# A helical minibinder against a STAS/SEC14 domain

The target is a STAS/SEC14 domain-containing protein from Flavobacteriia, or possibly one domain of it.

Target sequence: MINQLESKKENTLIYEFSEFITQYDIKKIEKDIEKVLKNRDKVNLMLYVHVEGENIASFVEEFRAGIKYWNKLNKIAYIGKKEKWARWVVIDNFFTKFKEKYFELDDIERAWKWLNE

Starting minibinder, 65 residues: MSEEEEEEIFRLMKEAYEEHDENREAIRKAFRSGRMSEEEAERAIAKARAEFKREMSRLLLLLEQ

Backbone model:
């Protein structure tokens, strides 16, 4: 389930994710990406993730499998509690054209600054 | 905005995330234990999500001013 947060930053979409991601969630995100792309070349994502354990890995896999606009993504920041997926995200960055980083809650400022680079 | 003000905003974001996570878990436990009906839990979750969105959006807008 997604919950979109408000922001004035026109090139960045900000969501909270909880529980699990659905096809409905993917279609909403794609529609929101399409709106940003009307006036921007690339889109950043800032994702507050409220999932546990292996669910973070499943979330990333489902998100990537469902998104068809990956050539239009620039940076994705995942924000959440410590999980194994920081290691997982680093591995996947090797094979993707956009950049992904995991940030712990103490690092939200670094995520924000990294997205604004 | 001062550097101290930005640091406070990010601290409040961490607190909002943690409070939301605690609220969700408390509601889940109350539902599973029978202290809360399914209808009550659904309303409580919706309220918690609205509160989190309101607070995080407020903090994001402060960063962007």
């Amino acid at each position: 389930m997604i919950n979109q947060l408000e922001s004035k930053k026109e090139n960045t979409l900000i969501y909270e994710f909880s529980e699990f991601i659905t096809q409905y969630d993917i279609k909403k995100i794609e529609k929101d990406i399409e709106k940003v792309l009307k006036n921007r070349d690339k889109v950043n994502l800032m994702l507050y993730v409220h999932v546990e354990g292996e669910n973070i890995a499943s979330f990333v896999e489902e998100f990537r499998a469902g998104i068809k606009y990956w050539n239009k993504l620039n940076k994705i920041a995942y924000i959440g509690k410590k999980e194994k997926w920081a290691r997982w995200v680093v591995i996947d960055n090797f094979f993707t054209k956009f950049k992904e980083k995991y940030f712990e809650l103490d690092d939200i400022e670094r995520a924000w600054k990294w997205l604004n680079e | 905005m001062s550097e101290e003000e930005e640091e406070e905003i990010f601290r409040l974001m961490k607190e909002a995330y943690e409070e939301h996570d605690e609220n969700r878990e408390a509601i889940r436990k109350a539902f599973r234990s029978g202290r809360m009906s399914e209808e009550e839990a659904e309303r409580a979750i919706a309220k918690a999500r609205a509160e989190f969105k309101r607070e995080m959006s407020r903090l994001l807008l402060l960063l962007e001013q």

Every structure, contact and binding outcome described here is computed, and none is measured.

The binder lays two helices across the target. The first meets a target helix bearing Ile108 and Trp112, a loop bearing Leu105 and Asp106, and the strand from Tyr48 to His50, then reaches Glu19. The second follows the target's N-terminal segment, from Ile2 to Lys8, and ends beside Trp112. Each trial alters the running best, initially the starting design, and is compared with it.

## Around Trp112 and along the polar rim

Trial 1 makes the substitution F10Y, where the binder's Phe10 rests against target Ile108, Glu109 and Trp112. The variant is far less likely to bind, by the model, and has no reliable placement on the target. Only a hydroxyl is added, so the site may lack the room or a hydrogen-bond partner for it.

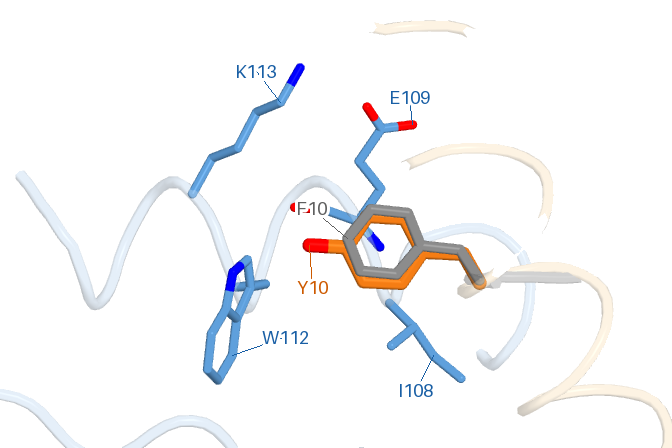
F10Y overlaid on the earlier pose, with the old side chain gray, the new one orange, and target Ile108, Glu109, Trp112 and Lys113 blue. In every panel, a dashed line is a polar contact in that particular model; the discussion ignores those that don't recur across predictions.

In trial 2, L63G replaces a leucine of the second helix that leans on target Trp112. Predicted binding is much weaker, and the bound arrangement becomes uncertain. Glycine offers no side chain to cover the indole and tends to loosen helices; either effect could contribute.

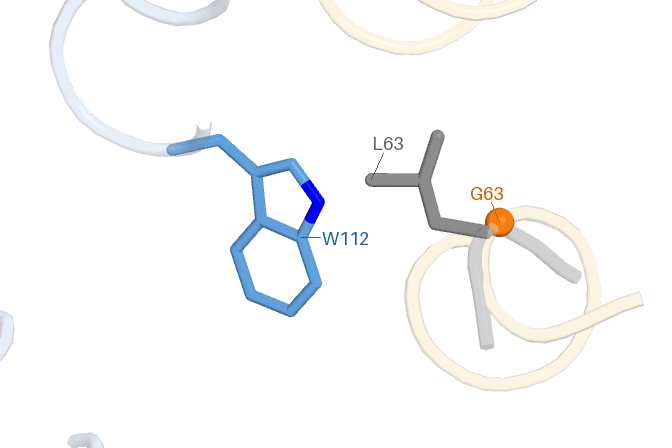
L63G overlaid on the earlier pose, beside target Trp112.

Trial 3 tests E64W. The binder's Glu64 touches target Ser7, Lys8 and Trp112, hydrogen-bonding to Ser7 and the Lys8 backbone. The model finds binding far less likely and settles on no clear complex. A bulky indole probably cannot stand in for a carboxylate that accepts hydrogen bonds from this loop.

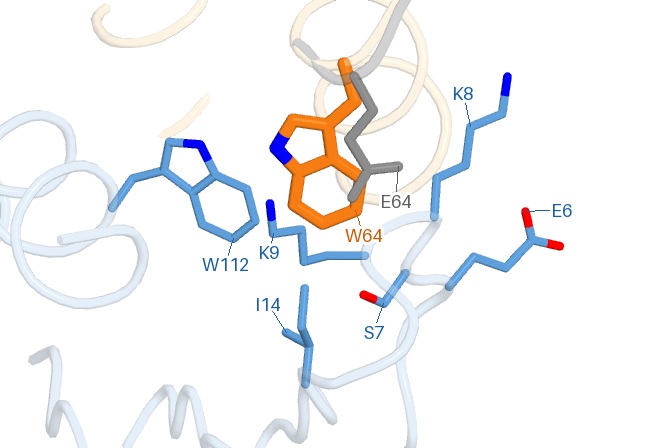
E64W with target residues Glu6 to Lys9, Ile14 and Trp112.

Trial 4 pairs R24W with S57Y. Binder Arg24 forms a salt bridge with target Glu19 and lies against His50, while binder Ser57 touches target Glu6 and hydrogen-bonds to its backbone. The pair is predicted to bind much more weakly, with no dependable geometry. Lost polar contacts or added bulk could be responsible, at either position.

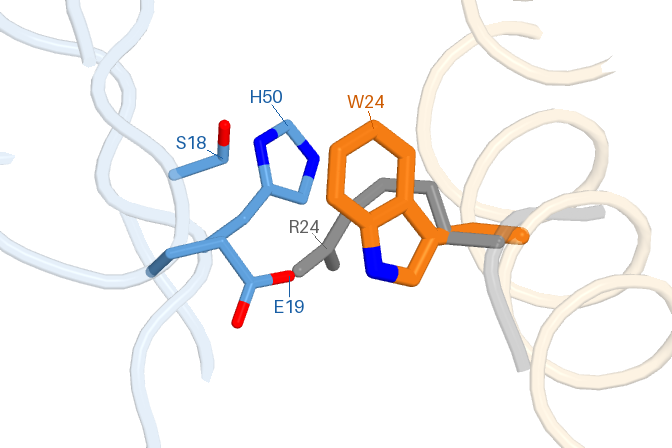
R24W overlaid on the earlier pose, near target Ser18, Glu19 and His50.

Trial 5 combines F10L and E64L, changing the ring beside target Ile108 and Trp112 and the carboxylate bonded to target Ser7 and Lys8. By the model, binding is far less likely, and the new contacts cannot be trusted. Leucine has neither a broad aromatic face nor a hydrogen-bonding side chain, though the two effects cannot be separated here.

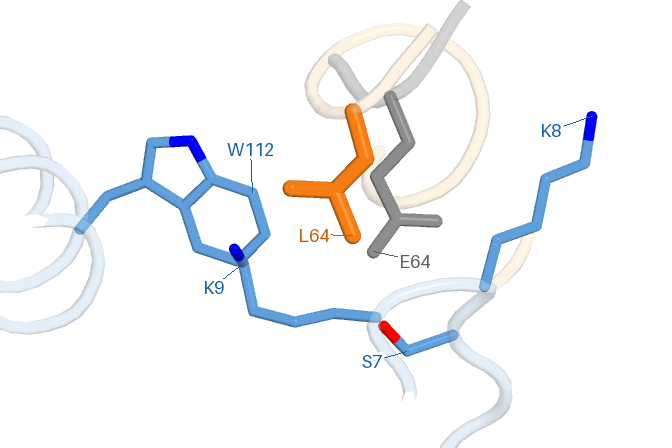
E64L overlaid on the earlier pose, with target Ser7, Lys8, Lys9 and Trp112.

## The acidic loop residues Asp106 and Glu19

Trial 6 introduces K14V. The binder's Lys14 lies along target Leu105 and forms a salt bridge with Asp106. The variant is expected to bind much more weakly, and its position is unresolved. Lysine seems suited to both neighbours, offering methylenes to the leucine and a charge to the aspartate, whereas valine is short and neutral.

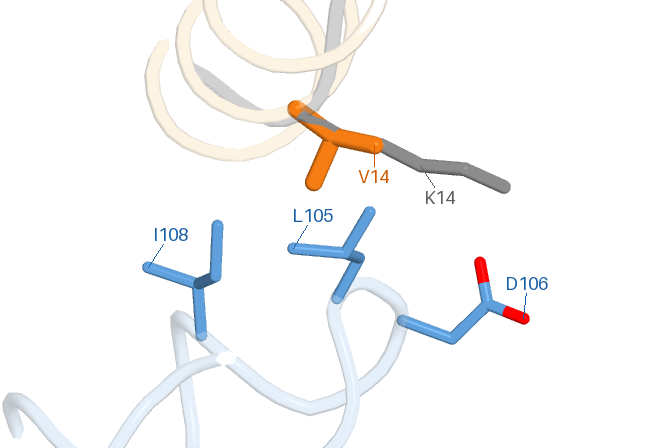
K14V overlaid on the earlier pose, near target Leu105, Asp106 and Ile108.

In trial 7, F10K and K14N alter both the ring on the target's Ile108–Trp112 patch and the partner of target Asp106. Binding becomes far less likely in the model, which yields no convincing complex. A lysine at position 10 evidently does not make up for the combined loss of the ring and Lys14.

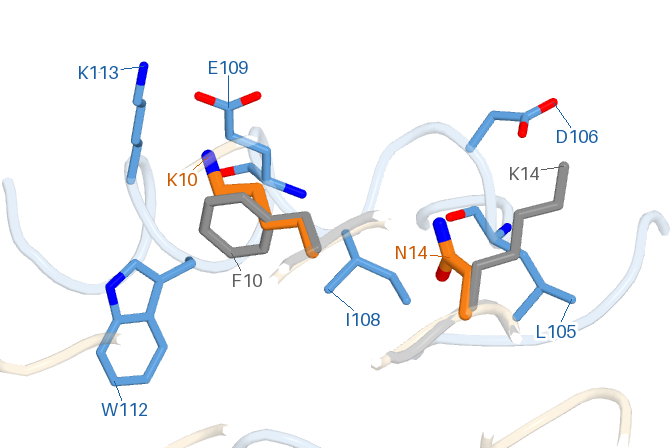
F10K and K14N overlaid on the earlier pose, with target Leu105, Asp106, Ile108, Glu109 and Trp112.

Trial 8 makes R28K, at a binder arginine that forms a salt bridge with target Glu19. This design is predicted to bind more tightly and becomes the running best. Lys28 makes the same salt bridge, so the contacts do not explain the gain.

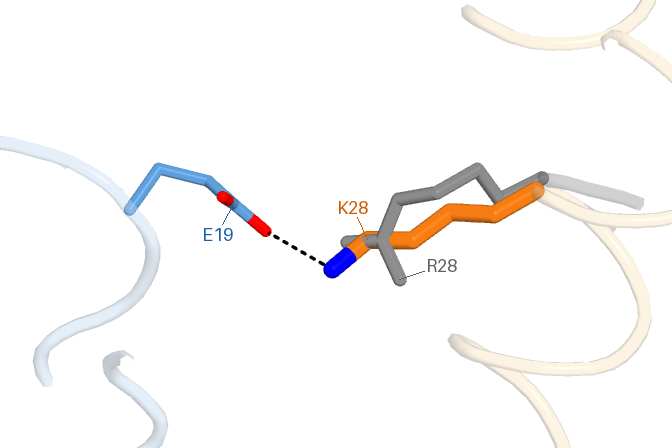
R28K beside target Glu19.

## The strands and their flanks

Trial 9, with Lys28 carried forward, tests F52A. The binder's Phe52 sits against target Leu5, Glu16 and His50. The computed result is much weaker binding, without a well-defined pose. A methyl group probably leaves a gap where the ring spans these residues.

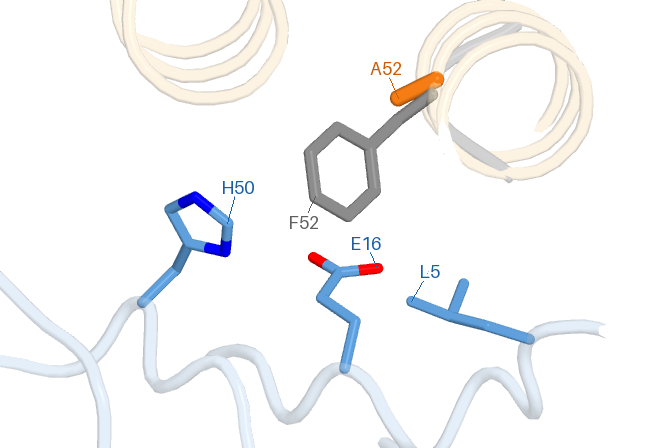
F52A overlaid on the earlier pose, with target Leu5, Glu16 and His50.

Trial 10 joins F10Y, at the target's Ile108–Trp112 patch, to E25A, at a binder glutamate close to the like-charged target Glu52. The model rates the variant far less likely to bind and cannot place it reliably. Since F10Y alone has a similar effect in trial 1, any benefit from easing the repulsion may be hidden.

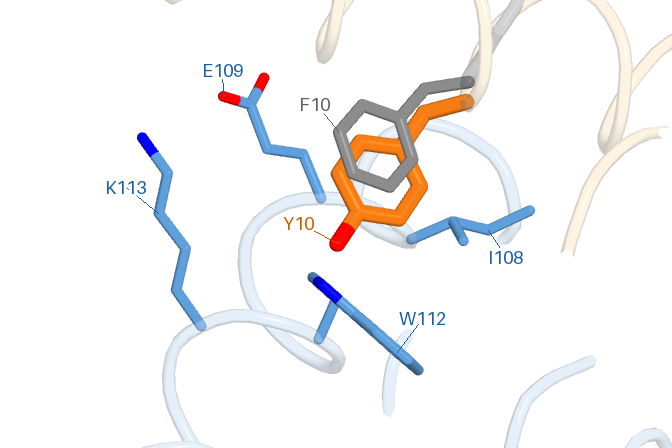
F10Y overlaid on the earlier pose, facing target Ile108, Glu109, Trp112 and Lys113.

Trial 11 makes K53Q and E64N. Binder Lys53 runs along target Asn3, Gln4 and Leu5 and hydrogen-bonds to the Gln4 backbone; binder Glu64 holds the target's Ser7–Lys8 loop and touches Trp112. Predicted binding weakens sharply. Gln53 keeps the backbone bond and adds one to Asn3, but Asn64 only touches Lys8, without hydrogen bonds. Elsewhere, target Lys84 pairs with binder Asp21 while approaching the like-charged Arg24, and binder Arg49 leaves target Met1. Asparagine may be too short for the loop, although neither substitution is isolated.

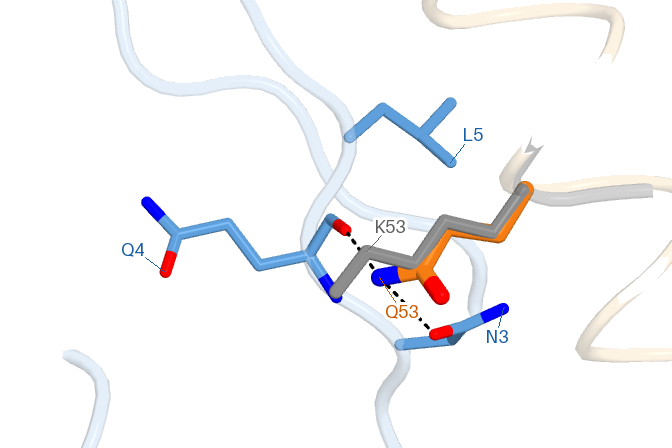
K53Q alongside target Asn3, Gln4 and Leu5.

In trial 12, E6Q neutralizes a binder glutamate near target Glu109, and L63Q replaces the leucine on target Trp112. The design is far less likely to bind, by the model, and its contacts are uncertain. Together with L63G, this suggests that position 63 needs a nonpolar side chain, though E6Q may also contribute.

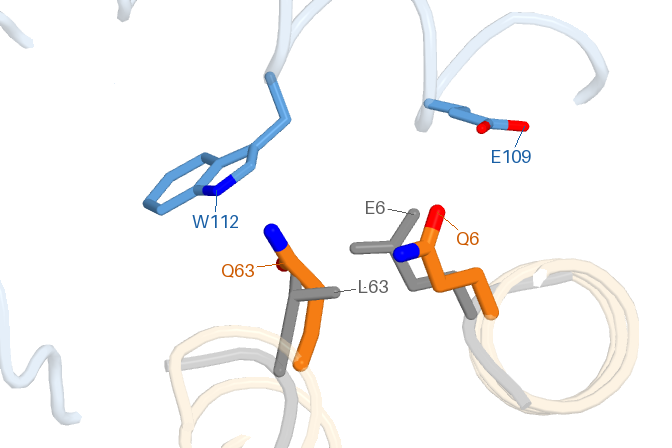
L63Q and E6Q with target Glu109 and Trp112.

Trial 13 applies F10Y alone to the Lys28 design, again changing the ring against target Ile108, Glu109 and Trp112. Much weaker binding is predicted, with no secure placement. The apparent intolerance of the hydroxyl thus holds in both backgrounds.

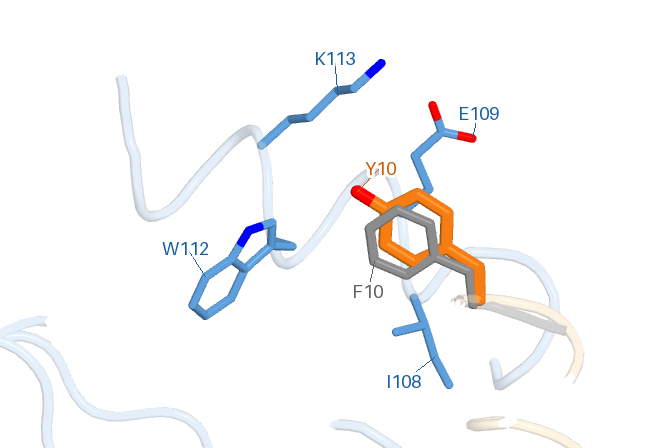
F10Y beside target Ile108, Glu109, Trp112 and Lys113.

Trial 14, K14D, reverses the charge of the lysine that contacts target Leu105 and Asp106. The model makes binding far less likely and leaves the complex undefined. Aspartate presumably turns attraction to Asp106 into repulsion and offers little hydrocarbon to Leu105.

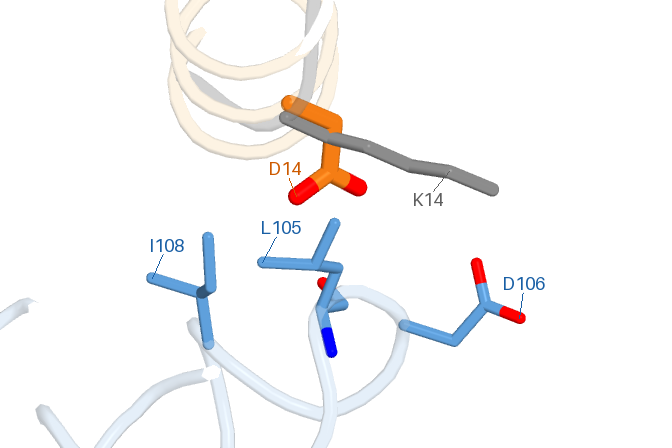
K14D overlaid on the earlier pose, near target Leu105, Asp106 and Ile108.

## The surface around Tyr48 and Leu5

Trial 15 combines M13Q and N23D. Binder Met13 touches target Ile108, while binder Asn23 has no persistent partner on the target. By the model, this variant is more likely to bind, and both substitutions join Lys28 in the running best. Gln13 still touches Ile108 and adds a hydrogen bond to target Tyr48; Asp23 makes no lasting contact. An amide of about methionine's length reaching the tyrosine is a plausible cause, but an indirect effect of Asp23 remains possible.

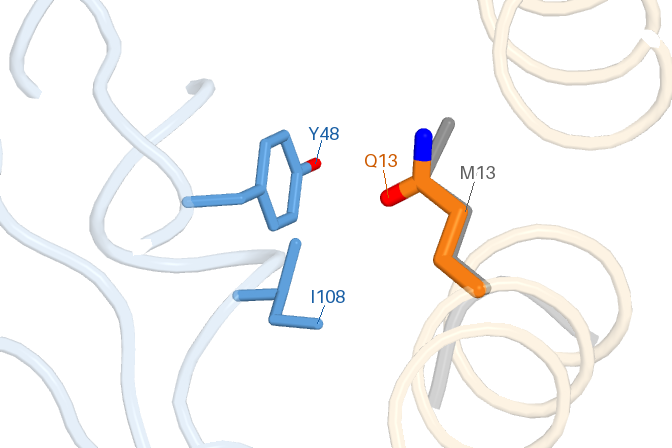
M13Q with target Tyr48 and Ile108.

Trial 16 makes K14F and Y17F. Binder Lys14 contacts target Leu105 and Asp106. Binder Tyr17 nestles among target Tyr48, Val49, His50, Gly80, Lys81 and Leu105, hydrogen-bonding to the Val49 backbone. The variant is predicted to bind much more weakly. Phe14 touches the same neighbours without a salt bridge, Phe17 loses Val49 and Gly80, and the bond from binder Gln13 to Tyr48 disappears. Nonpolar contact alone seems a poor replacement for these polar interactions.

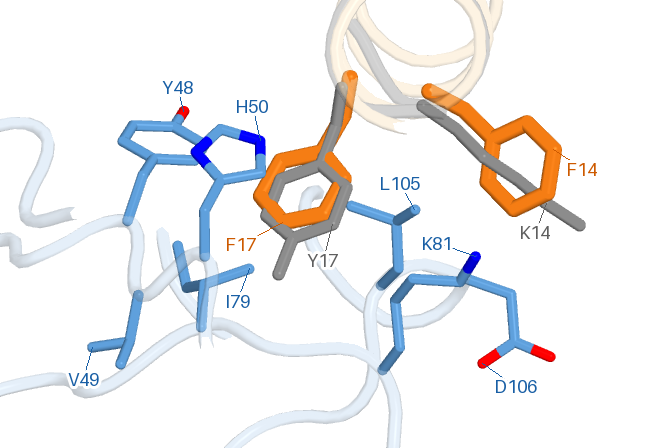
Y17F and K14F among target Tyr48, Val49, His50, Ile79, Lys81, Leu105 and Asp106.

Trial 17 pairs Y17F, at the tyrosine bonded to target Val49, with E18H, at a glutamate touching target Leu105. Binding is far less likely, according to the model. His18 keeps the Leu105 contact and binder Glu64 gains one with target Lys9, while Phe17 retains every neighbour except Val49. That hydrogen bond is lost in both Y17F variants, which points to the hydroxyl, although the substitution is never tested alone.

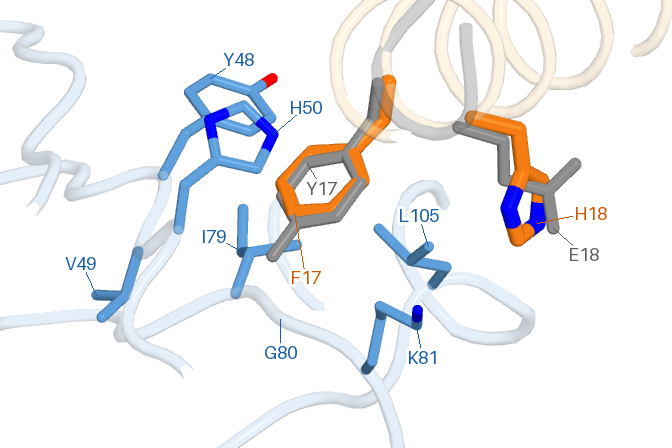
Y17F and E18H among target Tyr48, Val49, His50, Ile79, Gly80, Lys81 and Leu105.

Trial 18 tests M56Q, where the binder's Met56 lies against target Leu5 and Tyr48. Computed binding is much weaker, and no trustworthy pose emerges. The exchange accepted at position 13 does not transfer, perhaps because here it buries an amide without a partner.

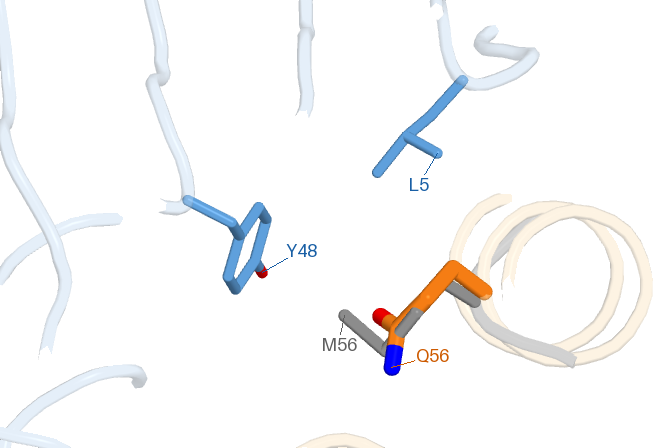
M56Q overlaid on the earlier pose, with target Leu5 and Tyr48.

Trial 19 combines F31H and L60I. Binder Phe31 has no consistent target contact, and binder Leu60 meets target Leu5, Ile14 and Trp112. Tighter binding is predicted, making this the running best. Ile60 keeps those neighbours and also reaches target Ser7, while His31 does not steadily engage the target. The differently branched side chain may fit better, but the gain belongs to the pair.

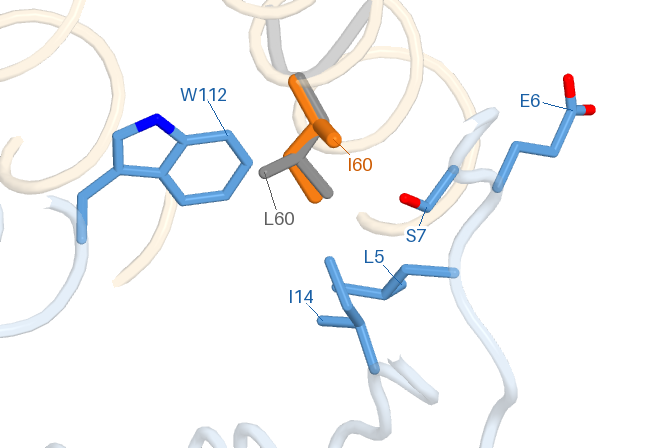
L60I with target Leu5, Glu6, Ser7, Ile14 and Trp112.

## The interface as a whole

The best design overall comes from trial 19 and carries M13Q, N23D, R28K, F31H and L60I. By the model, it is far more likely to bind than the starting design, and its interface is predicted with confidence.

Final sequence: MSEEEEEEIFRLQKEAYEEHDEDREAIKKAHRSGRMSEEEAERAIAKARAEFKREMSRLILLLEQ

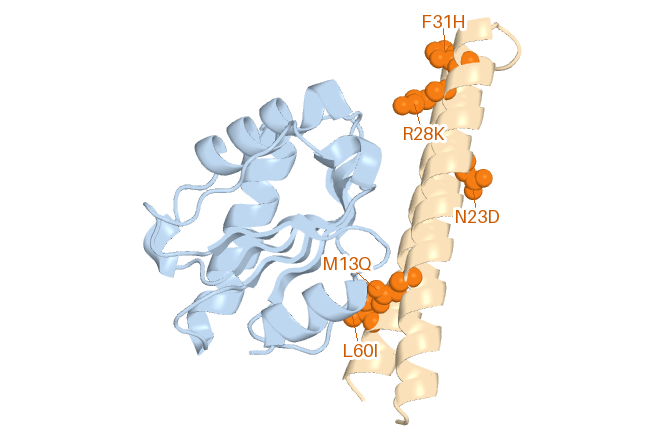
The final complex, with the target pale blue, the binder pale orange, and side chains that differ from the start as orange spheres.

The predictions favor a binder that covers the target's Leu5, Ile14, Tyr48, Ile108 and Trp112 with fitted nonpolar side chains: phenylalanine at positions 10 and 52, methionine at 56, isoleucine or leucine at 60, and leucine at 63.

Around these, they favor polar groups that reach particular target partners: binder Gln13 to Tyr48, Lys14 to Asp106, Tyr17 to the Val49 backbone, Arg24 to Glu19, and Glu64 to the Ser7–Lys8 loop. The evidence for positions 13, 17, 24 and 60 comes only from paired substitutions. Lysine is preferred to arginine at 28, although its salt bridge is absent from the final interface.

The changes to avoid, by the same predictions, are a hydroxyl on the binder's Phe10, truncation at 52 or 63, an amide at 56, and loss of the charge at 14 or 64 or, probably, of the hydroxyl at 17.